Side-chain swaps in a minibinder against a flavodoxin-like protein

A phenylalanine on a methionine-rich helix marked the site studied on the target, a flavodoxin-like domain-containing protein from Bacillota. The binder was an 83-residue miniprotein. All interfaces were modelled, and all effects on binding were computed from them rather than measured.

Target sequence: MKDVLCIYYSRTGKTKQAMEEVALALDAELVEITDGQDRSGFSGFMLSGMEAMRRSTRPLKPFETERNLENYRLVVLGTPVWAGRCSSVIRALLKRRGLEMKRVAYLLTRDSDKRYEEIYDQMDQYVSKPRIAAGSVRVGDVGYAFWRDKFIQEVKAFLG

Starting binder: VNEDELNEDDDDDKAEKFFKLMYKVYDDMLKKLAKKTGGKSTEEELEKYAINSLGEYVKKHGINKVKEDELKAYADKKVDEYQ

Modelled complex:
Amino acid sequence: MKDVLCIYYSRTGKTKQAMEEVALALDAELVEITDGQDRSGFSGFMLSGMEAMRRSTRPLKPFETERNLENYRLVVLGTPVWAGRCSSVIRALLKRRGLEMKRVAYLLTRDSDKRYEEIYDQMDQYVSKPRIAAGSVRVGDVGYAFWRDKFIQEVKAFLG
Amino acid sequence: VNEDELNEDDDDDKAEKFFKLMYKVYDDMLKKLAKKTGGKSTEEELEKYAINSLGEYVKKHGINKVKEDELKAYADKKVDEYQ
Repeated sequence: MKDVLCIYYSRTGKTKQAMEEVALALDAELVEITDGQDRSGFSGFMLSGMEAMRRSTRPLKPFETERNLENYRLVVLGTPVWAGRCSSVIRALLKRRGLEMKRVAYLLTRDSDKRYEEIYDQMDQYVSKPRIAAGSVRVGDVGYAFWRDKFIQEVKAFLG
Repeated sequence: VNEDELNEDDDDDKAEKFFKLMYKVYDDMLKKLAKKTGGKSTEEELEKYAINSLGEYVKKHGINKVKEDELKAYADKKVDEYQ
């Protein structure tokens, strides 16, 4: 059984790609979550941004992990940035299950040069101990691999 | 604002400012719609109408050309049109 769990939500696949690469590098279990809301198209973009601004959430669809969340040494959370915040889907996970996570790390996927590092402190509010590492990456950007690898190395340093 | 949103003229600072404006107008629009309908429409119906109305305005004018006073006026018109 794996000691590290990677959980993510991805609207368009960029967060999925980043988290697949991170999970492979960490030899981690990888789980995608969703609330089942159709977020495609321009209407989906608008809905997602409005939900993030309101910090509103929807119930998550059931998902399975090989261990209870409290039994992983580390839970790595992957989220796109929506309107300067984490996605509503990852917020829902944090609100319901964040206190079950022993230690956490965050990976943000963004579409611009702004790194949104203030989101790390926002996510810390839902967990009992602050993140051990965090990263902000832009899939498709020339610096993507550098920032992805920097994050992986910070996590590996924690894991020893 | 996030993954896969492409706008040649925007960065995330512009997108964040855009959503702050849209949220302000959207929230006000929902309050007016709720008052007008007196609970006869579900929250989901009002949200859908508001999102579609504001999205229609943005598609017509472009993200970069949304002005607050014009958006508010359009939103008020759409509230008046709601049945």

At the start, F18, F19, M22, Y23 and Y26 on the binder's first helix covered a patch around target F45, M46, M50 and M53. From the second helix, I51 met target M46, L47 and M50, while V58 and K59 lay against the phenylalanine, target F42. Salt bridges joined binder D13 and E16 to target K114, and binder D27 to target R54.

In round 1, G55L was predicted to make binding suffer. The glycine, in the binder's second helix, had only grazed target F42 and M46, and the leucine variant could not be placed reliably. Leucine may have fitted poorly between the helices. The starting design remained the current lead.

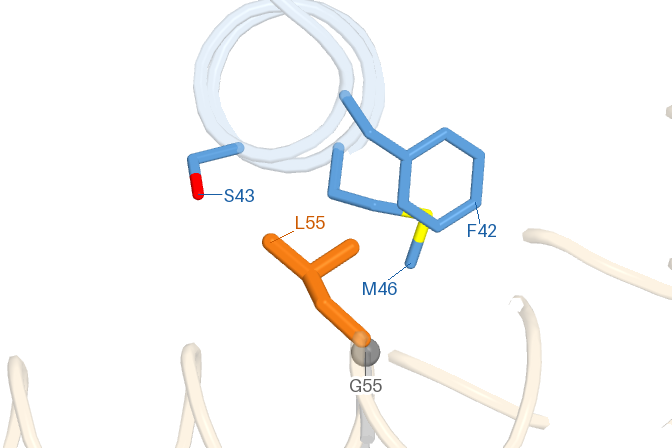
G55L near target F42, S43 and M46, with the old side chain gray, the new one orange and target residues blue. Here and below, any dashes link polar atoms that lie close in one sampled model; the text counts only contacts that most of the models share.

With N7Y+Y23H in round 2, the binder was modelled as gripping the target better. Loop position 7 made no lasting contact before or after, and histidine at 23 rested against target M53 and R54 as tyrosine had. The contacts did not explain the gain, and neither swap could be credited alone. Both were carried forward.

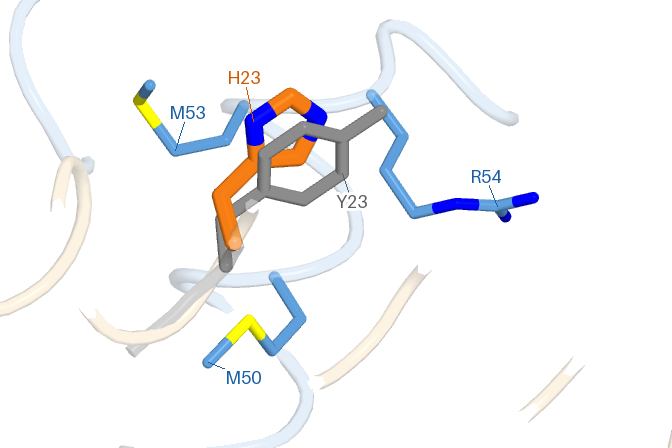
Y23H beside target M50, M53 and R54.

With D11I+K20Y in round 3, the binder appeared in the prediction to bind about as tightly as the current lead. Neither residue at loop position 11 engaged the target steadily. In the first helix, K20 had leaned on target M53, which tyrosine only brushed, suggesting that this contact mattered little. The pair was not kept.

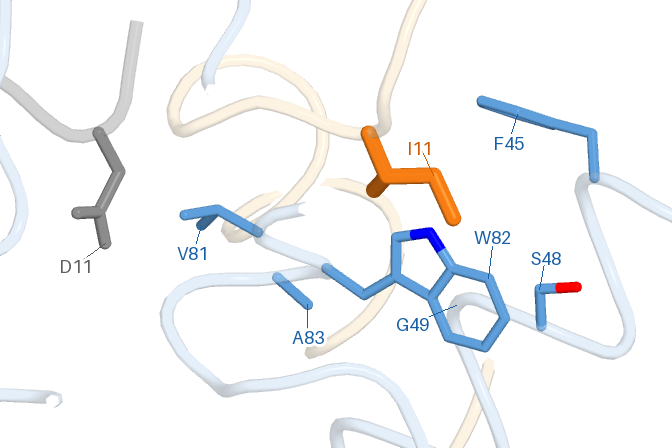
D11I with target F45, W82 and A83, the old binder laid onto the new pose.

Round 4 tested G55V, and the computed verdict was a greatly improved binder. Valine sat against target F42, S43 and M46, where glycine had offered almost nothing. Binder I63 also reached target F42, and binder Y7 reached target D111 and S112, although losses included the hydrogen bond from binder N52 to target S43. The shorter, beta-branched valine probably filled a space that could not accommodate leucine. This variant became the current lead.

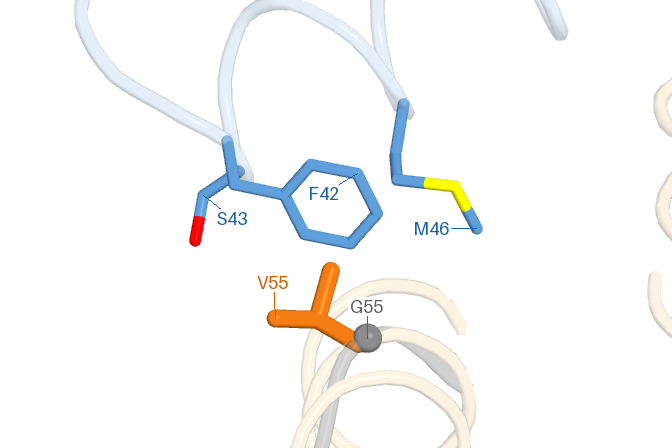
G55V beside target F42, S43 and M46.

With F19I applied in round 5, predicted binding was sharply reduced. The first-helix phenylalanine had covered target F45, M46, G49 and A83. Isoleucine kept F45 and G49 but traded the others for M50 and M53, and binder K59 left target F42. In this sequence context, the smaller side chain may have covered the patch less well. The swap was set aside.

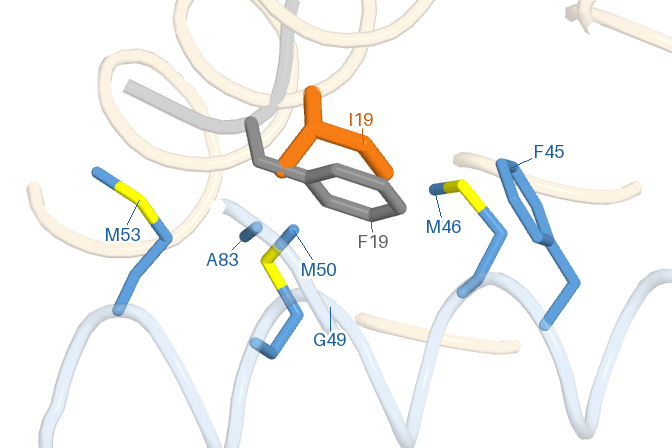
F19I among target F45, M46, G49, M50, M53 and A83.

Carrying E16S+L30M in round 6, the binder was expected to bind far worse than the current lead. Both sites lay in the first helix. Serine gave up the salt bridge to target K114, and methionine lost leucine's faint contact with target R54. Binder E47 also came near the like-charged target E51. The lost bridge was a plausible cause, though not isolated, and the pair was dropped.

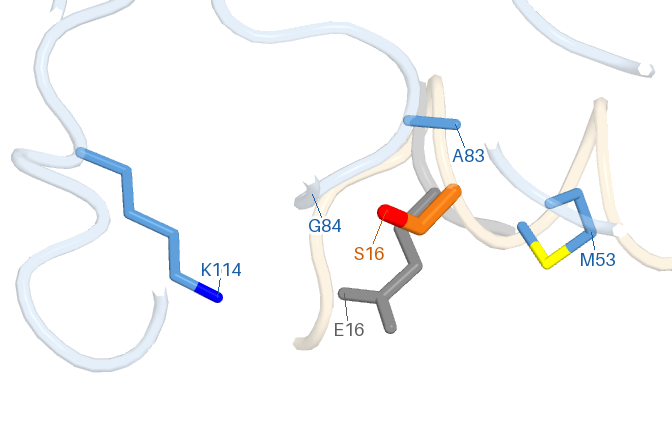
E16S with target M53, A83 and K114.

In round 7, F19I+H23Y was predicted to improve binding. This time isoleucine retained all the phenylalanine's partners and added target M50 and M53. The restored tyrosine, a helical turn away, touched target M50 as well as M53 and R54, and binder E16 gained a hydrogen bond to target Y116. Only position 23 distinguished this variant from that of round 5, so isoleucine apparently needed the larger ring beside it. Both swaps entered the current lead.

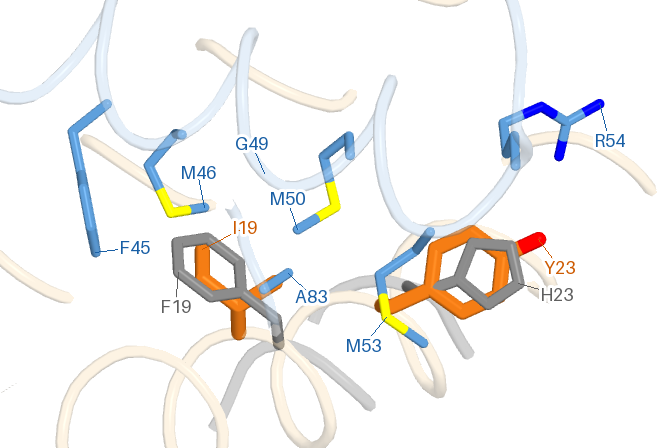
F19I+H23Y with target F45, M46, M50, M53 and R54.

With Y7I in round 8, the modelled grip on the target stayed about the same. The loop tyrosine, by then against target F42 and F45, gave way to an isoleucine touching target G41. Those aromatic contacts therefore seemed dispensable, but the current lead kept Y7.

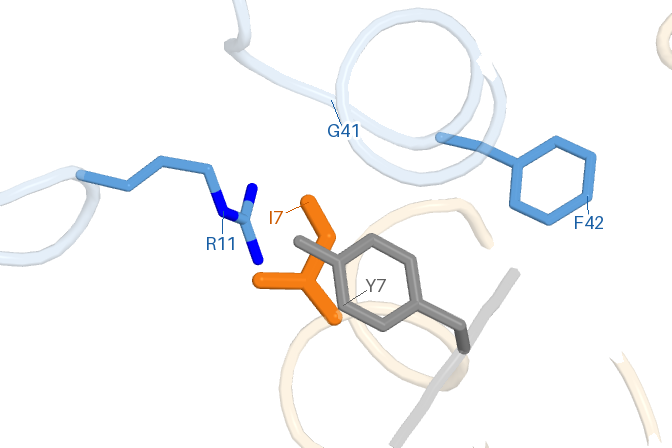
Y7I near target R11, G41 and F42, the old binder laid onto the new pose.

With D27E+V58Y in round 9, the binder appeared by computation to bind much less tightly. Binder D27 had paired with target R54 and binder V58 had adjoined target F42, but the variant had no dependable placement. A longer acid may have strained the bridge, or tyrosine may have crowded F42. Neither swap was retained.

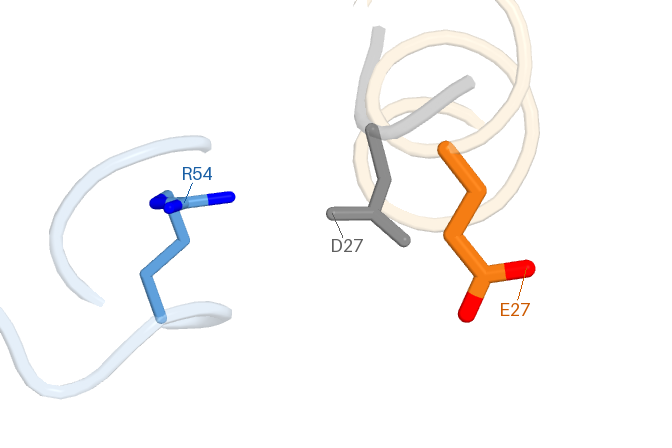
D27E beside target R54, the variant laid onto the earlier design's pose.

Round 10 tested Y26I, and the predicted verdict was a severely impaired binder. The first-helix tyrosine had rested on target M50, and without it no convincing arrangement emerged. Isoleucine probably lacked the reach and flat face that suit an aromatic ring to methionine. Y26 stayed.

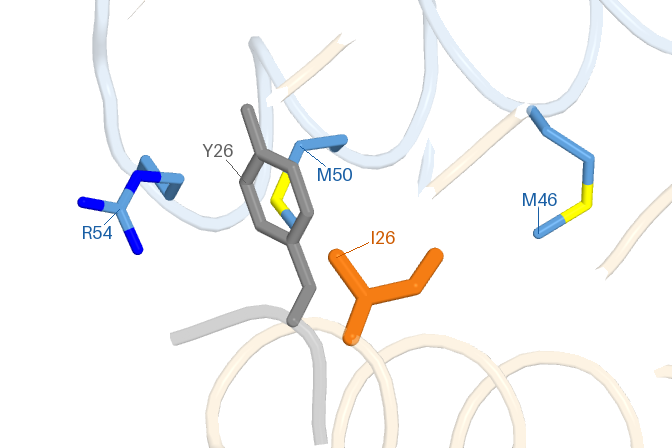
Y26I with target M46, M50 and R54.

With Y23Q applied in round 11, computed binding was greatly reduced. Tyrosine had spanned target M50, M53 and R54, whereas the glutamine variant's position was uncertain. Since histidine had served alongside binder F19, a ring at 23 seemed to offer something a flexible amide could not. The current lead was unchanged.

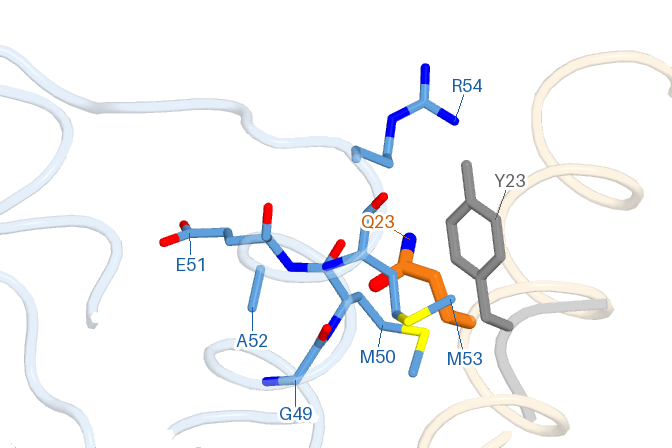
Y23Q near target M50, M53 and R54, the variant laid onto the earlier design's pose.

Carrying D12E in round 12, the binder was predicted to bind better than the current lead. The loop aspartate had touched target R110 and hydrogen-bonded with target D111 and Y116, but had also sat near the negative charge of D111. Glutamate made no persistent contact, while binder V1 and L6 settled on target F42 and F45, respectively. Relief of repulsion and a rearranged loop may have outweighed the lost bonds. The swap was adopted.

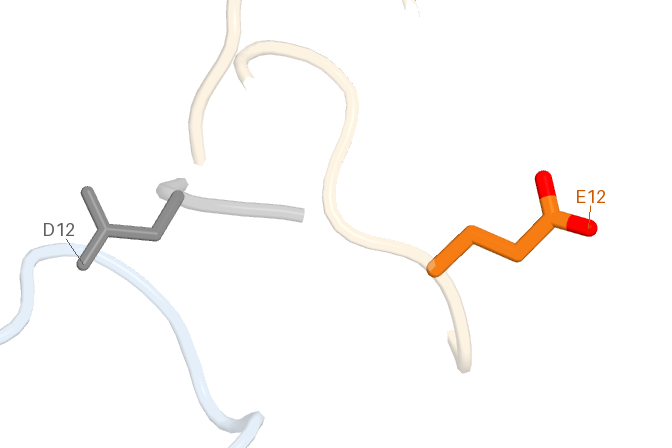
D12E, the old binder laid onto the new pose, with no target residue close enough to draw.

In round 13, E8Y+E16K made modelled binding suffer heavily. Loop position 8 had no stable partner either way. Lysine at 16 forfeited the salt bridge to target K114 and the hydrogen bond to target Y116, and the binder shifted, losing contacts with target F42 and F45. Together with round 6, this suggested a need for an acid at 16, although neither round changed it alone. The pair was discarded.

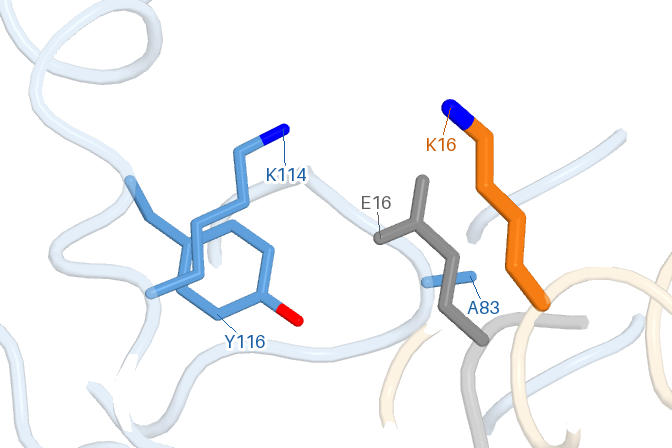
E16K with target A83, K114 and Y116.

With F18Y+Y23V in round 14, the binder's predicted grip was far worse. Binder F18 had nestled among target F42, F45 and M46, binder Y23 had covered target M50, M53 and R54, and the variant could not be positioned with confidence. A hydroxyl in a nonpolar patch, the missing ring at 23, or both may have been responsible. Neither swap went forward.

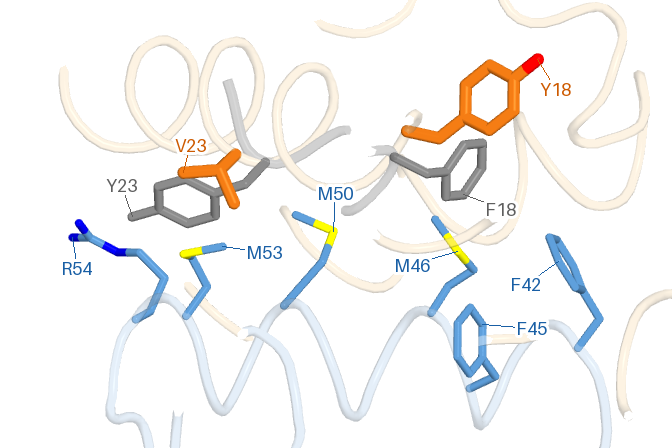
F18Y+Y23V with target F42, F45, M46, M50, M53 and R54.

With F18D+I19L in round 15, the binder was expected to bind much less tightly. The original residues had together covered target F42, F45, M46, G49 and M50, and no reliable complex was found for the variant. Placing a charge on that oily surface was the likelier cause, but leucine's share was unknown. The current lead stood.

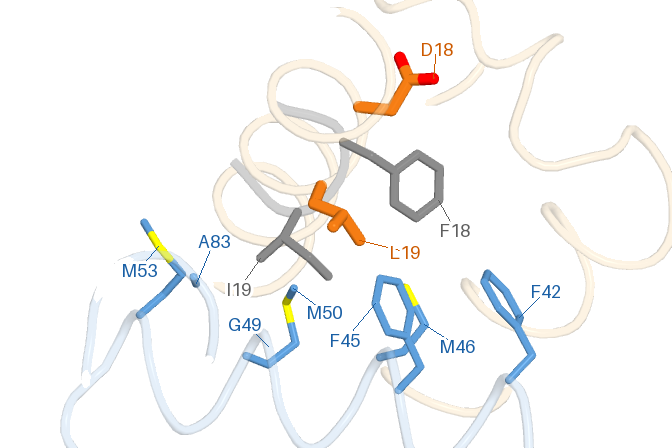
F18D+I19L near target F42, F45, M46 and M50, the variant laid onto the earlier design's pose.

The best design overall came from round 12. It carried N7Y+D12E+F19I+G55V and was predicted to bind far better than the start, through a confidently modelled interface.

Final binder: VNEDELYEDDDEDKAEKFIKLMYKVYDDMLKKLAKKTGGKSTEEELEKYAINSLVEYVKKHGINKVKEDELKAYADKKVDEYQ

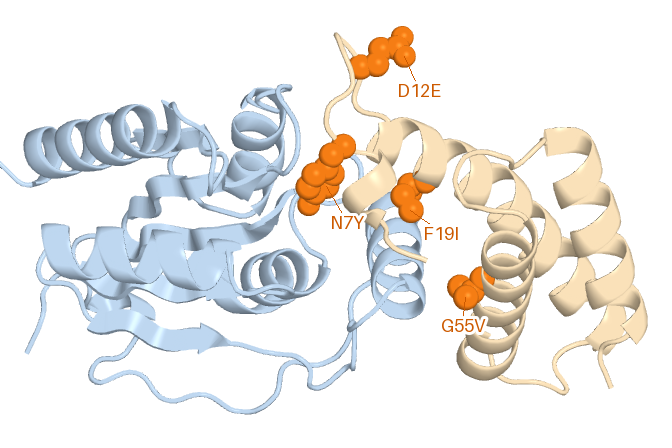
The final complex, with the target pale blue, the binder pale orange and side chains that differ from the start as orange spheres.

The predictions favored close nonpolar coverage of target F42, F45, M46, M50 and M53. On the binder, that meant valine at 55, tyrosine at 26, and isoleucine at 19 provided that tyrosine occupied 23. Paired swaps, less conclusively, supported keeping binder F18 and V58, along with the acids E16 and D27 opposite target K114 and R54. Binder M22 and I51 also met the methionines but went untested. The binder's opening loop was more forgiving, with glutamate preferred to aspartate at 12. The predictions disfavored leucine at 55, loss of the rings at 23 or 26 and, more tentatively, a charge at 18 or removal of the acid at 16.